# Designing a minibinder against a MORN repeat protein

The target is a MORN repeat protein from the Terrabacteria group.

Target sequence: MIRVDEDDLDSEPYGPVLHREKPFTGETEDRLPDGTLVSRTTYVNGLPDGPEKEWYNDGSLRSEGQFQRGVPVGVQRTWNPDGNLVREIEFSDGGRVLHRRGFDTAGNVLWEDAG

Starting binder sequence: DDDYDFPPVLLEDFDGDRYWFLYRYYADYDGGRLRIRFKVRIYRLDPDGNLQFLAYFRFTVYVD

Predicted complex (target, then binder):
Amino acid sequence: MIRVDEDDLDSEPYGPVLHREKPFTGETEDRLPDGTLVSRTTYVNGLPDGPEKEWYNDGSLRSEGQFQRGVPVGVQRTWNPDGNLVREIEFSDGGRVLHRRGFDTAGNVLWEDAG
Amino acid sequence: DDDYDFPPVLLEDFDGDRYWFLYRYYADYDGGRLRIRFKVRIYRLDPDGNLQFLAYFRFTVYVD
Repeated sequence: MIRVDEDDLDSEPYGPVLHREKPFTGETEDRLPDGTLVSRTTYVNGLPDGPEKEWYNDGSLRSEGQFQRGVPVGVQRTWNPDGNLVREIEFSDGGRVLHRRGFDTAGNVLWEDAG
Repeated sequence: DDDYDFPPVLLEDFDGDRYWFLYRYYADYDGGRLRIRFKVRIYRLDPDGNLQFLAYFRFTVYVD
């Protein structure tokens, strides 16, 4: 698996993500100037496919989820900087939002709806 | 205390097409200047609510 810096991807916004003018397959890492890892994303043929994780500047987990052929699938989770789960979004295989939940700092469901 | 809303912003154009923006941002200091990096994925919604990937937009803003 090839791993590249996010800044090395081509800057064109439309269509599959390119690296050196080819659809990228591999893993990207996005880092702050001091080297802190803030994002890691898996791509196949220029589209997010597989896991993605994001972190706050202090290294605590910010979000994690899965993609399939560019589209979010499964459960996407978000945490606040204190490490508390704050949101879940469940996606169908086609990226349709099936369910969303938000949590308070005690871990209780604060709100939810069907997408 | 919420970092940002993970669910995308839903927009509708004048033709009735619907779009979903999944975005993230990261803030840090670069040479003493506040820097904000934005990463945005844009999708079109079909009538059943399924997503079609359209674009991945990245840009950086420095705040003086």

All structures and binding outcomes here are computational predictions, and none has been measured.

## L54K

Binder Leu54 forms a backbone hydrogen bond with target Gly15, so what happens with lysine there?

The variant ranks about level with the parent sequence, meaning the best design so far, and is not kept. Lysine makes the same bond, which probably depends little on the side chain.

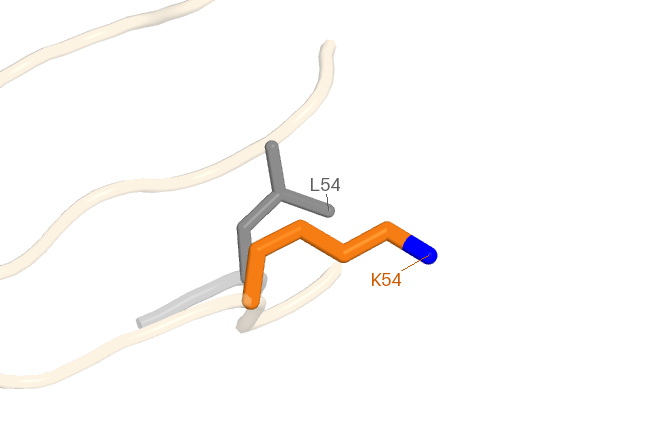
L54K, with the old side chain in gray and the new in orange; target residues, blue in these close-ups, are too distant to appear here. Here and below, any dashes link polar atoms that lie close in one sampled model; the text follows the consensus of the predictions, so the two can differ.

## D1L/L51F/A55S/Y56W

Binder Leu51 lies against target Val71, Pro72 and Gly95, Tyr56 engages Glu6, Pro13 and Val17, Ala55 grazes Pro13 and Tyr14, and Asp1 has no lasting partner. How does replacing all four fare?

It ranks lower and is dropped. The complex cannot be modelled reliably, so contacts offer no explanation.

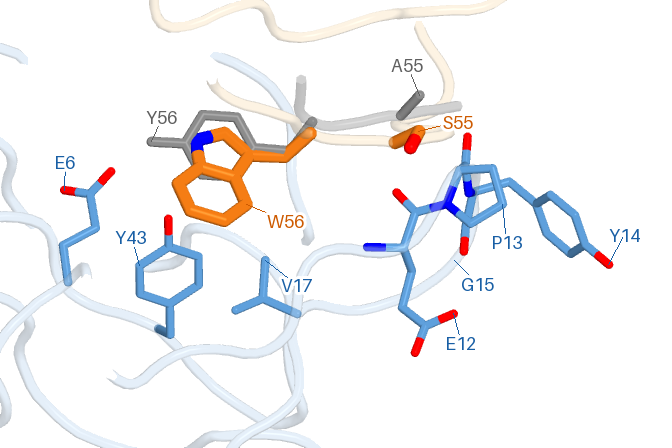
Y56W and A55S near target Glu6, Pro13, Tyr14 and Val17.

## Y26F

Binder Tyr26 rests on target Val38 and hydrogen-bonds to Glu54. What does removing its hydroxyl do?

The replacement is predicted to strengthen binding and enters the parent sequence. Phe26 lies against target Val38, Ser39 and Glu54. A hydroxyl sheds water to enter an interface, and its hydrogen bond here may not repay that cost.

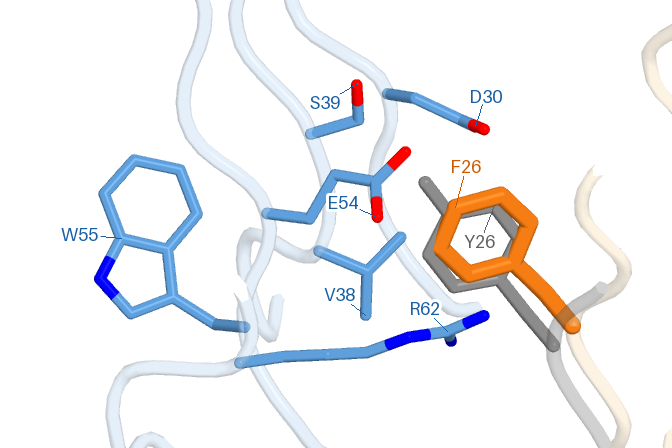
Y26F beside target Val38, Ser39 and Glu54.

## R24F/F26Y/D28E/D30E

Binder Arg24 pairs with target Glu54 near the like-charged Arg62, Phe26 covers Val38, and Asp28 touches Leu32, while the binder's Asp30 is free. What follows from replacing them together?

The variant ranks lower and is discarded. Phe24 touches target Glu54 without a salt bridge, Tyr26 bonds to target Asp30, Glu28 approaches the similarly negative Asp34, and Glu30 meets Pro33. Charge repulsion and the restored hydroxyl are both plausible costs.

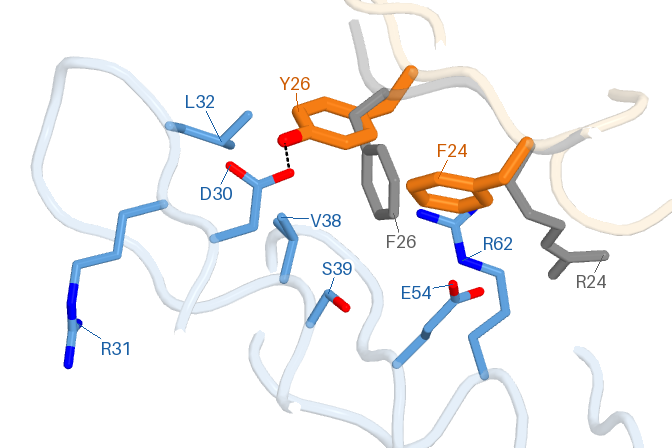
F26Y and R24F near target Asp30, Val38, Glu54 and Arg62.

## Y56I

Binder Tyr56 hydrogen-bonds to target Glu6, touches Val17 and pairs backbones with Pro13. Can isoleucine stand in?

Binding is predicted to weaken, so tyrosine stays. Ile56 gives up those contacts and touches target Pro48 instead. The short, branched side chain probably lacks the reach and polar tip that suit Glu6.

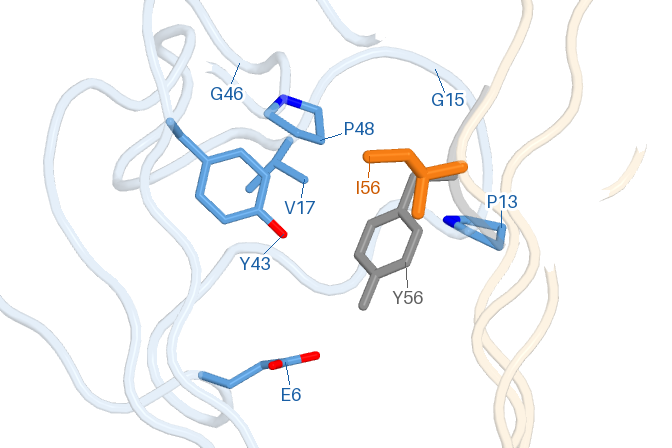
Y56I among target Glu6, Pro13, Val17 and Pro48.

## R24S/D28Y/R37K/F53Y

Binder Arg24 and Arg37 form salt bridges with target Glu54 and Asp30 respectively, while Asp28 touches Leu32 and Phe53 touches Leu47. How do these replacements fare?

They rank higher, and the variant becomes the parent sequence. Ser24 hydrogen-bonds to target Glu54 without putting positive charge beside Arg62. Tyr28 covers Leu32 and Pro33, Lys37 bridges Asp7 and Asp30, and Tyr53 adds contact with Gly15. Better charge matching and broader packing may both help, though no single replacement can be credited.

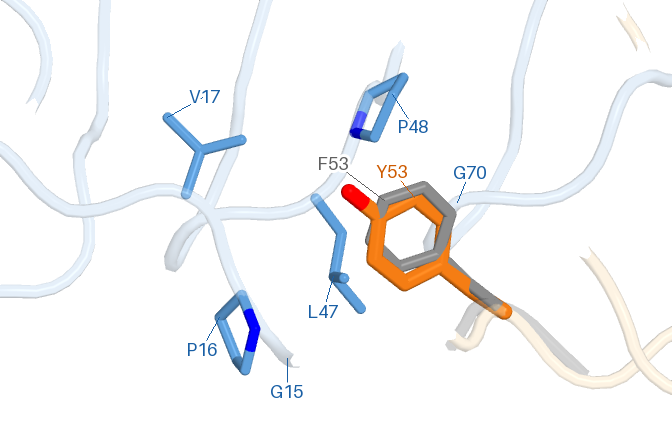
F53Y near target Gly15, Pro16 and Leu47.

## G16P/F26Y/Y28E

Binder Gly16 has no regular partner, Phe26 meets target Val38, Glu54 and Arg62, and Tyr28 covers Leu32 and Pro33. What is the effect of changing all three?

The combination is predicted to be deleterious and is set aside. Pro16 remains unengaged, Tyr26 bonds to target Glu54, and Glu28 keeps tyrosine's neighbors but sits near Asp34. Repulsion there may add to the hydroxyl's apparent cost.

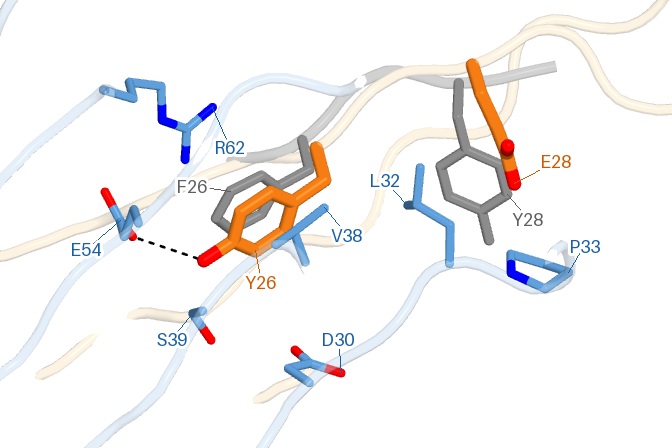
F26Y and Y28E near target Leu32, Pro33, Val38 and Glu54.

## F26Y/A55I/F57L

Binder Phe26 lies against target Val38, Glu54 and Arg62, Ala55 against Tyr14, and Phe57 against Pro13 and Tyr14. Where does this variant rank?

Below the parent sequence, which stands. Tyr26 again bonds to target Glu54, Ile55 shifts to Pro13, and Leu57 loses hold of the target. Reversing the favorable Y26F probably contributes, perhaps alongside reduced cover of Tyr14.

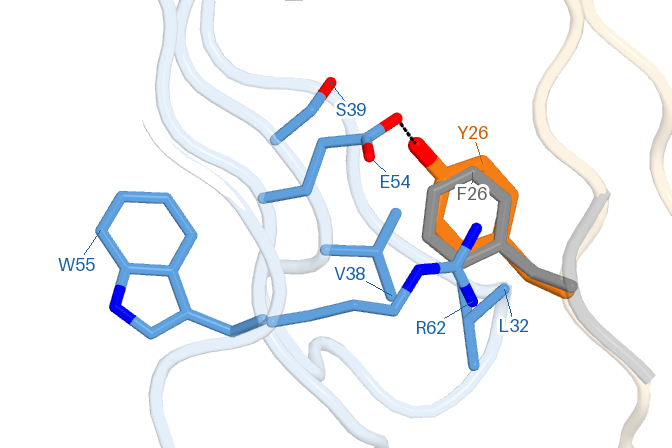
F26Y with target Val38, Glu54 and Arg62.

## Y28M/D48Y/Y56R

Binder Tyr28 covers target Leu32 and Pro33, Asp48 skims Arg96, and Tyr56 bonds to Glu6 and Pro13. What comes of replacing them?

The variant is predicted to weaken binding and is not retained. Met28 extends to target Asp34, Tyr48 still only skims Arg96, and Arg56 forms a salt bridge with Glu6 while keeping the Pro13 backbone bond. Binder Arg58 loses its bond to target Asp10, but the contacts show no clear cause.

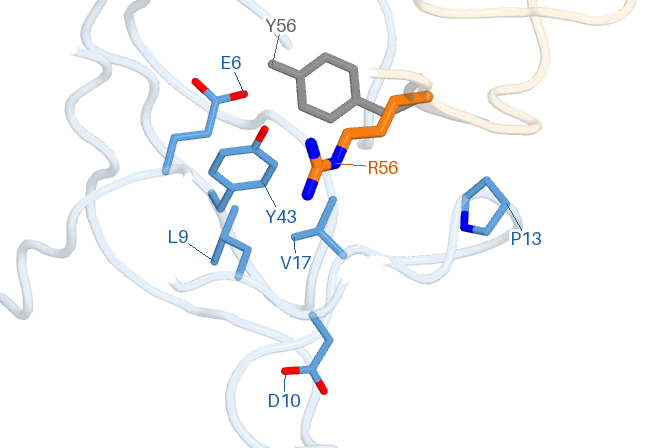
Y56R near target Glu6, Pro13 and Val17.

## W20F/Y25Q/L45V

Binder Trp20 rests on target Arg96 and Val97, Tyr25 bonds through its backbone to Arg62, and Leu45 has no persistent contact. What do smaller side chains do?

Together they are predicted to be beneficial, giving a new parent sequence. Phe20 sits against target Phe91 and Val97, Gln25 keeps the backbone bond, and Val45 stays unengaged. Binder Tyr4 also settles against target Tyr56, Asn80 and Pro81. Improved hydrophobic packing is plausible, but the individual effects are unresolved.

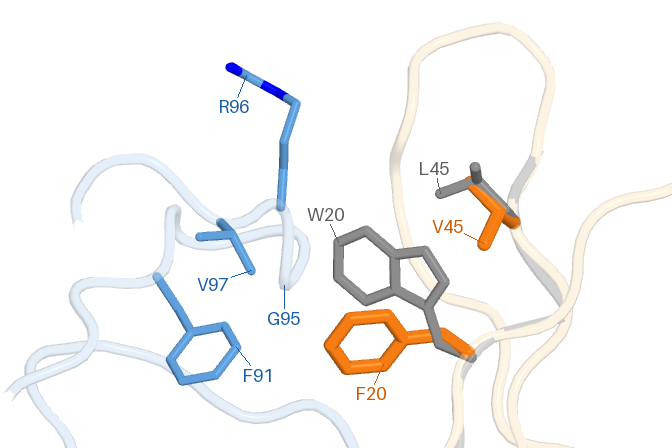
W20F and L45V, with target Phe91, Arg96 and Val97.

## D15N

Binder Asp15 sits in a loop without a regular target partner. Does its charge matter?

The replacement is predicted to be neutral and is left out. Asn15 finds no partner either, which probably explains the indifference.

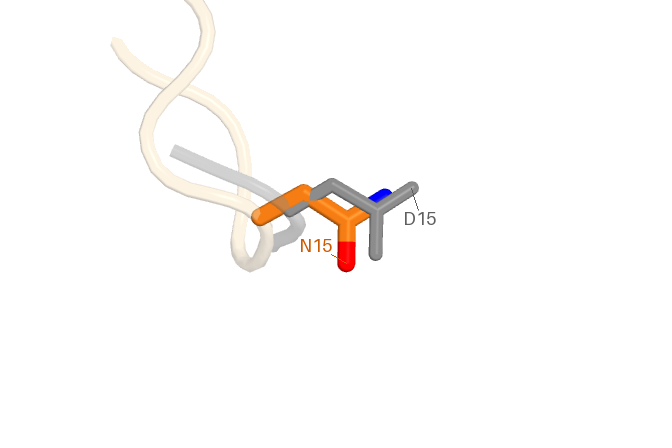
D15N, with no target residue near enough to draw.

## L22W/K37P/L54H

Binder Leu22 touches target Phe67 and Pro72, Lys37 pairs with Asp7 and Asp30, and Leu54 bonds to the Gly15 backbone. How does this set compare?

It ranks far lower and is dropped. Trp22 reaches additionally to target Gln76 and Phe91, but Pro37 loses the salt bridges, and His54 trades the backbone bond for contact with Tyr14. Proline also lacks the backbone NH used in strand pairing, so it may disturb the binder's sheet.

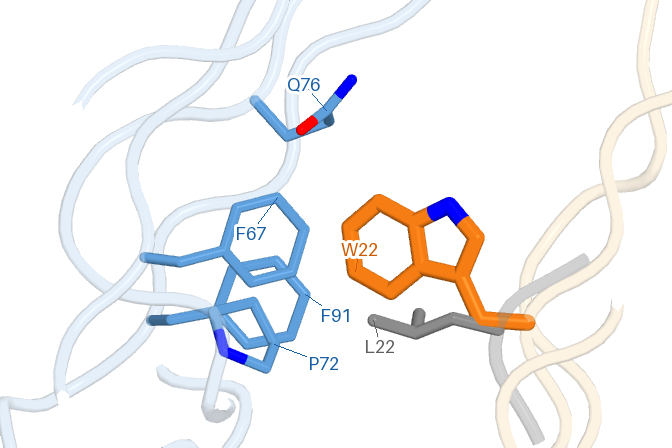
L22W among target Phe67, Pro72, Gln76 and Phe91.

## P7V/F26H/Y43F

Binder Pro7 brushes target Arg87, Phe26 meets Val38, Glu54 and Arg62, and the binder's Tyr43 bonds to the Gly70 backbone beside Val71 and Pro72. What happens on replacing them?

Predicted binding weakens, and the parent sequence stays. Val7 remains peripheral, His26 bonds to target Arg62 but leaves Glu54, and Phe43 loses the Gly70 bond. A polar ring at 26 and a missing hydroxyl at 43 could each contribute.

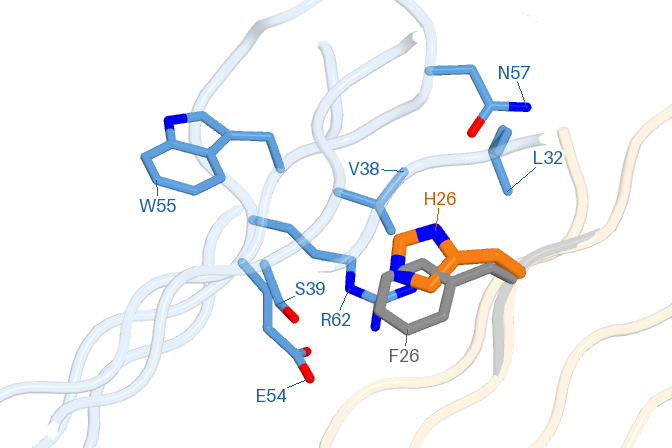
F26H near target Val38, Glu54 and Arg62.

## V9A

Binder Val9, in the first strand, has no lasting target contact. What if it shrinks to alanine?

The ranking is essentially unchanged, and valine is retained. Ala9 is equally uninvolved, so the interface probably gains and loses little.

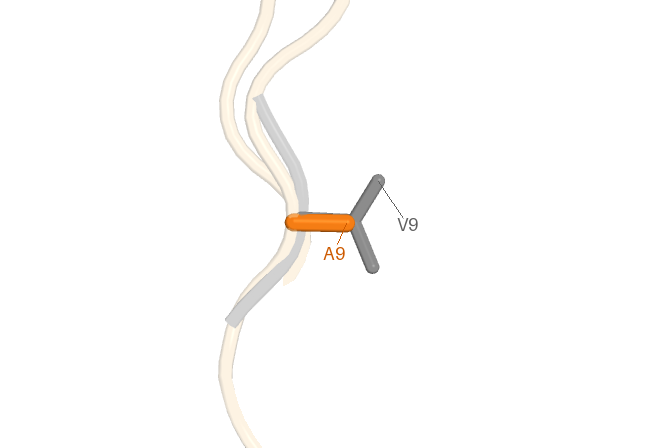
V9A, with no target residue within drawing range.

## K39R

Binder Lys39 forms a salt bridge with target Asp30 and a hydrogen bond with Ser39. How does arginine compare?

It is predicted to be neutral and is not adopted. Arg39 keeps both interactions and also pairs with target Glu52. Binder Arg41 meanwhile loses its bond to target Tyr43, and Arg58 its salt bridge with Glu6, which may cancel the gain.

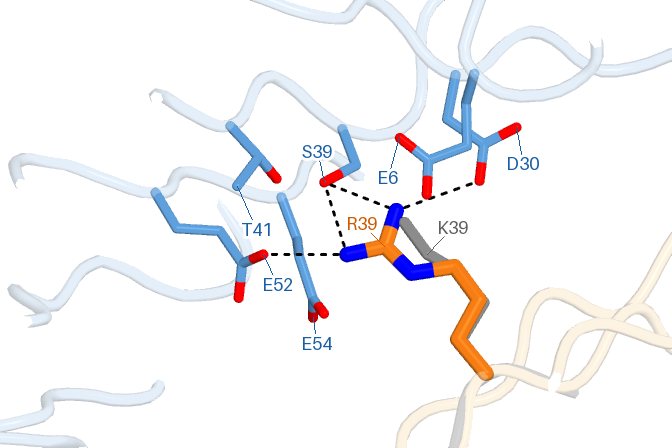
K39R near target Asp30, Ser39 and Glu52.

## D5S/P7L/Y43N

Binder Asp5 pairs with target Arg87, which Pro7 brushes, and binder Tyr43 lies along Gly70, Val71 and Pro72. What do these replacements bring?

They are predicted to weaken binding greatly and are discarded. Ser5 loses the salt bridge, Leu7 has no partner, and Asn43 keeps the Gly70 bond without the ring's packing. The binder shifts, and its Phe20 leaves target Phe91 and Val97, suggesting that anchoring contacts have been lost.

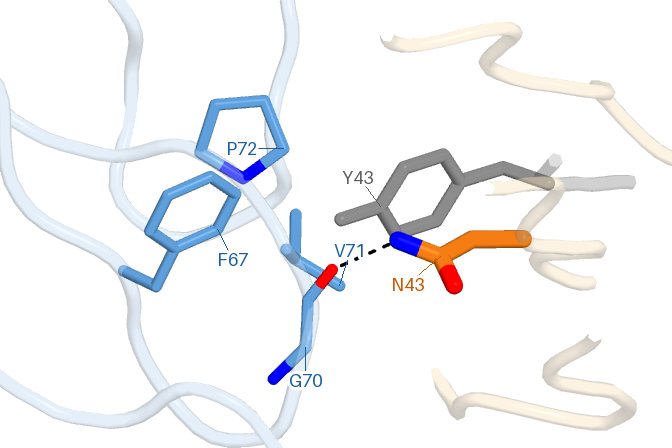
Y43N beside target Gly70, Val71 and Pro72.

## Y53F/A55P/Y56N

Binder Tyr53 bonds to the target's Gly15 backbone, Ala55 touches Tyr14, and Tyr56 bonds to Glu6 and Pro13. How does this strand respond to the replacements?

The variant falls far below the parent sequence and is not kept. Phe53 retains its packing without the bond, Pro55 still touches target Tyr14, and Asn56 merely grazes Glu12. Losing Tyr56 probably matters, as with Y56I, and proline may distort the strand.

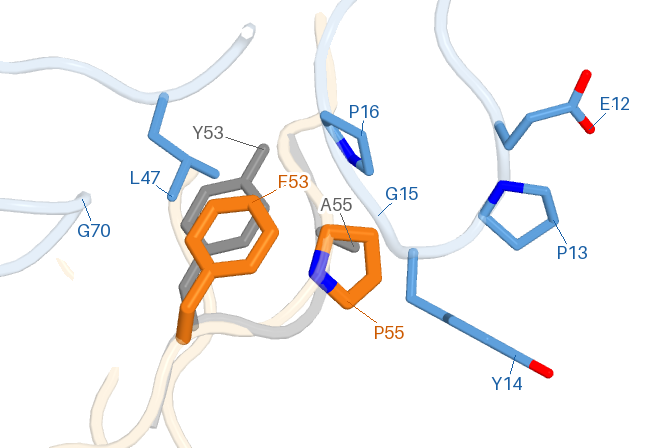
Y53F and A55P near target Pro13, Tyr14, Gly15 and Leu47.

## Y4M/N50H/Y53F

Binder Tyr4 nestles against target Tyr56, Asn80, Pro81 and Val86, Asn50 touches Gly94, and Tyr53 bonds to Gly15. What is predicted for this variant?

It ranks lower, leaving the parent sequence in place. Met4 makes only glancing contacts, His50 stays on target Gly94, and Phe53 loses its hydrogen bond. The missing ring at 4 and hydroxyl at 53 are both candidate causes.

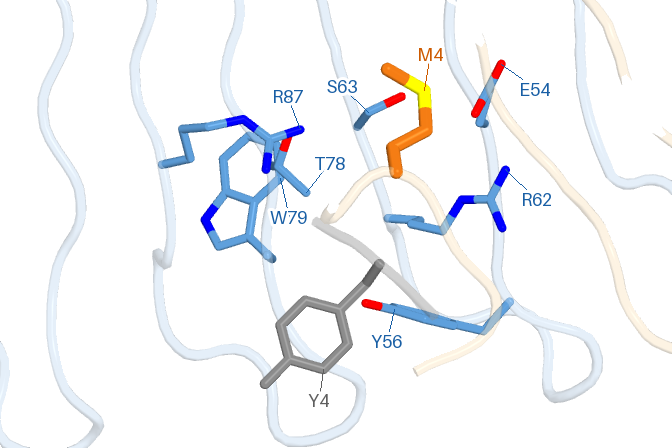
Y4M near target Tyr56, Arg62, Thr78 and Arg87.

## F57M

Binder Phe57 lies against target Pro13 and Tyr14. What does methionine do there?

Predicted binding hardly changes, and phenylalanine stays. Met57 only brushes target Pro13, while binder Lys39 gains a salt bridge with Glu6. Either the ring contributes little or the new bridge compensates.

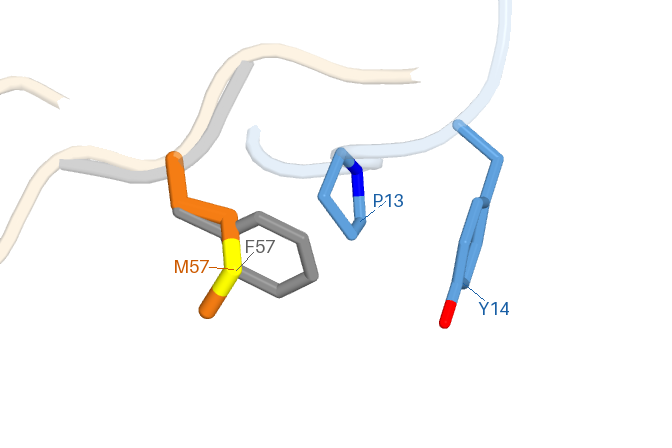
F57M beside target Pro13 and Tyr14.

## The final design

The best design carries W20F/R24S/Y25Q/Y26F/D28Y/R37K/L45V/F53Y. It ranks far higher than the start, and its interface is predicted with confidence.

Final binder sequence: DDDYDFPPVLLEDFDGDRYFFLYSQFAYYDGGRLRIKFKVRIYRVDPDGNLQYLAYFRFTVYVD

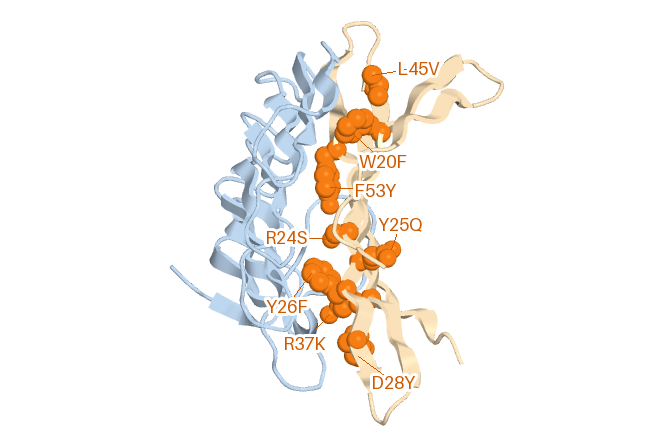
The final complex, with the target in pale blue, the binder in pale orange and side chains that differ from the start as orange spheres.

## What does this target want from a binder?

The clearest preferences in the predictions, each isolated by a single replacement, are phenylalanine over tyrosine at binder position 26, against target Val38, and tyrosine over isoleucine at 56, beside target Glu6.

Evidence elsewhere comes mostly from combined replacements and modelled contacts. The predictions favor tyrosines at binder positions 43 and 53, which combine packing with bonds to the backbones of target Gly70 and Gly15. They also favor rings at 4, 20 and 28, against target Pro81, Phe91 and Leu32 respectively, with binder Leu22 and Leu51 meeting target Pro72. Positive side chains at 37, 39, 41 and 58 face the target's acidic Glu6, Asp7, Asp30 and Glu52, while binder Asp5 pairs with target Arg87 and a small polar residue at 24 bonds to Glu54. Binder positions 9, 15, 39, 54 and 57 tolerate the single replacements tried.

The predictions argue against polar rings at binder position 26, negative charge at 28 near target Asp34, prolines at strand positions 37 and 55, and giving up the tyrosines at 43 and 56.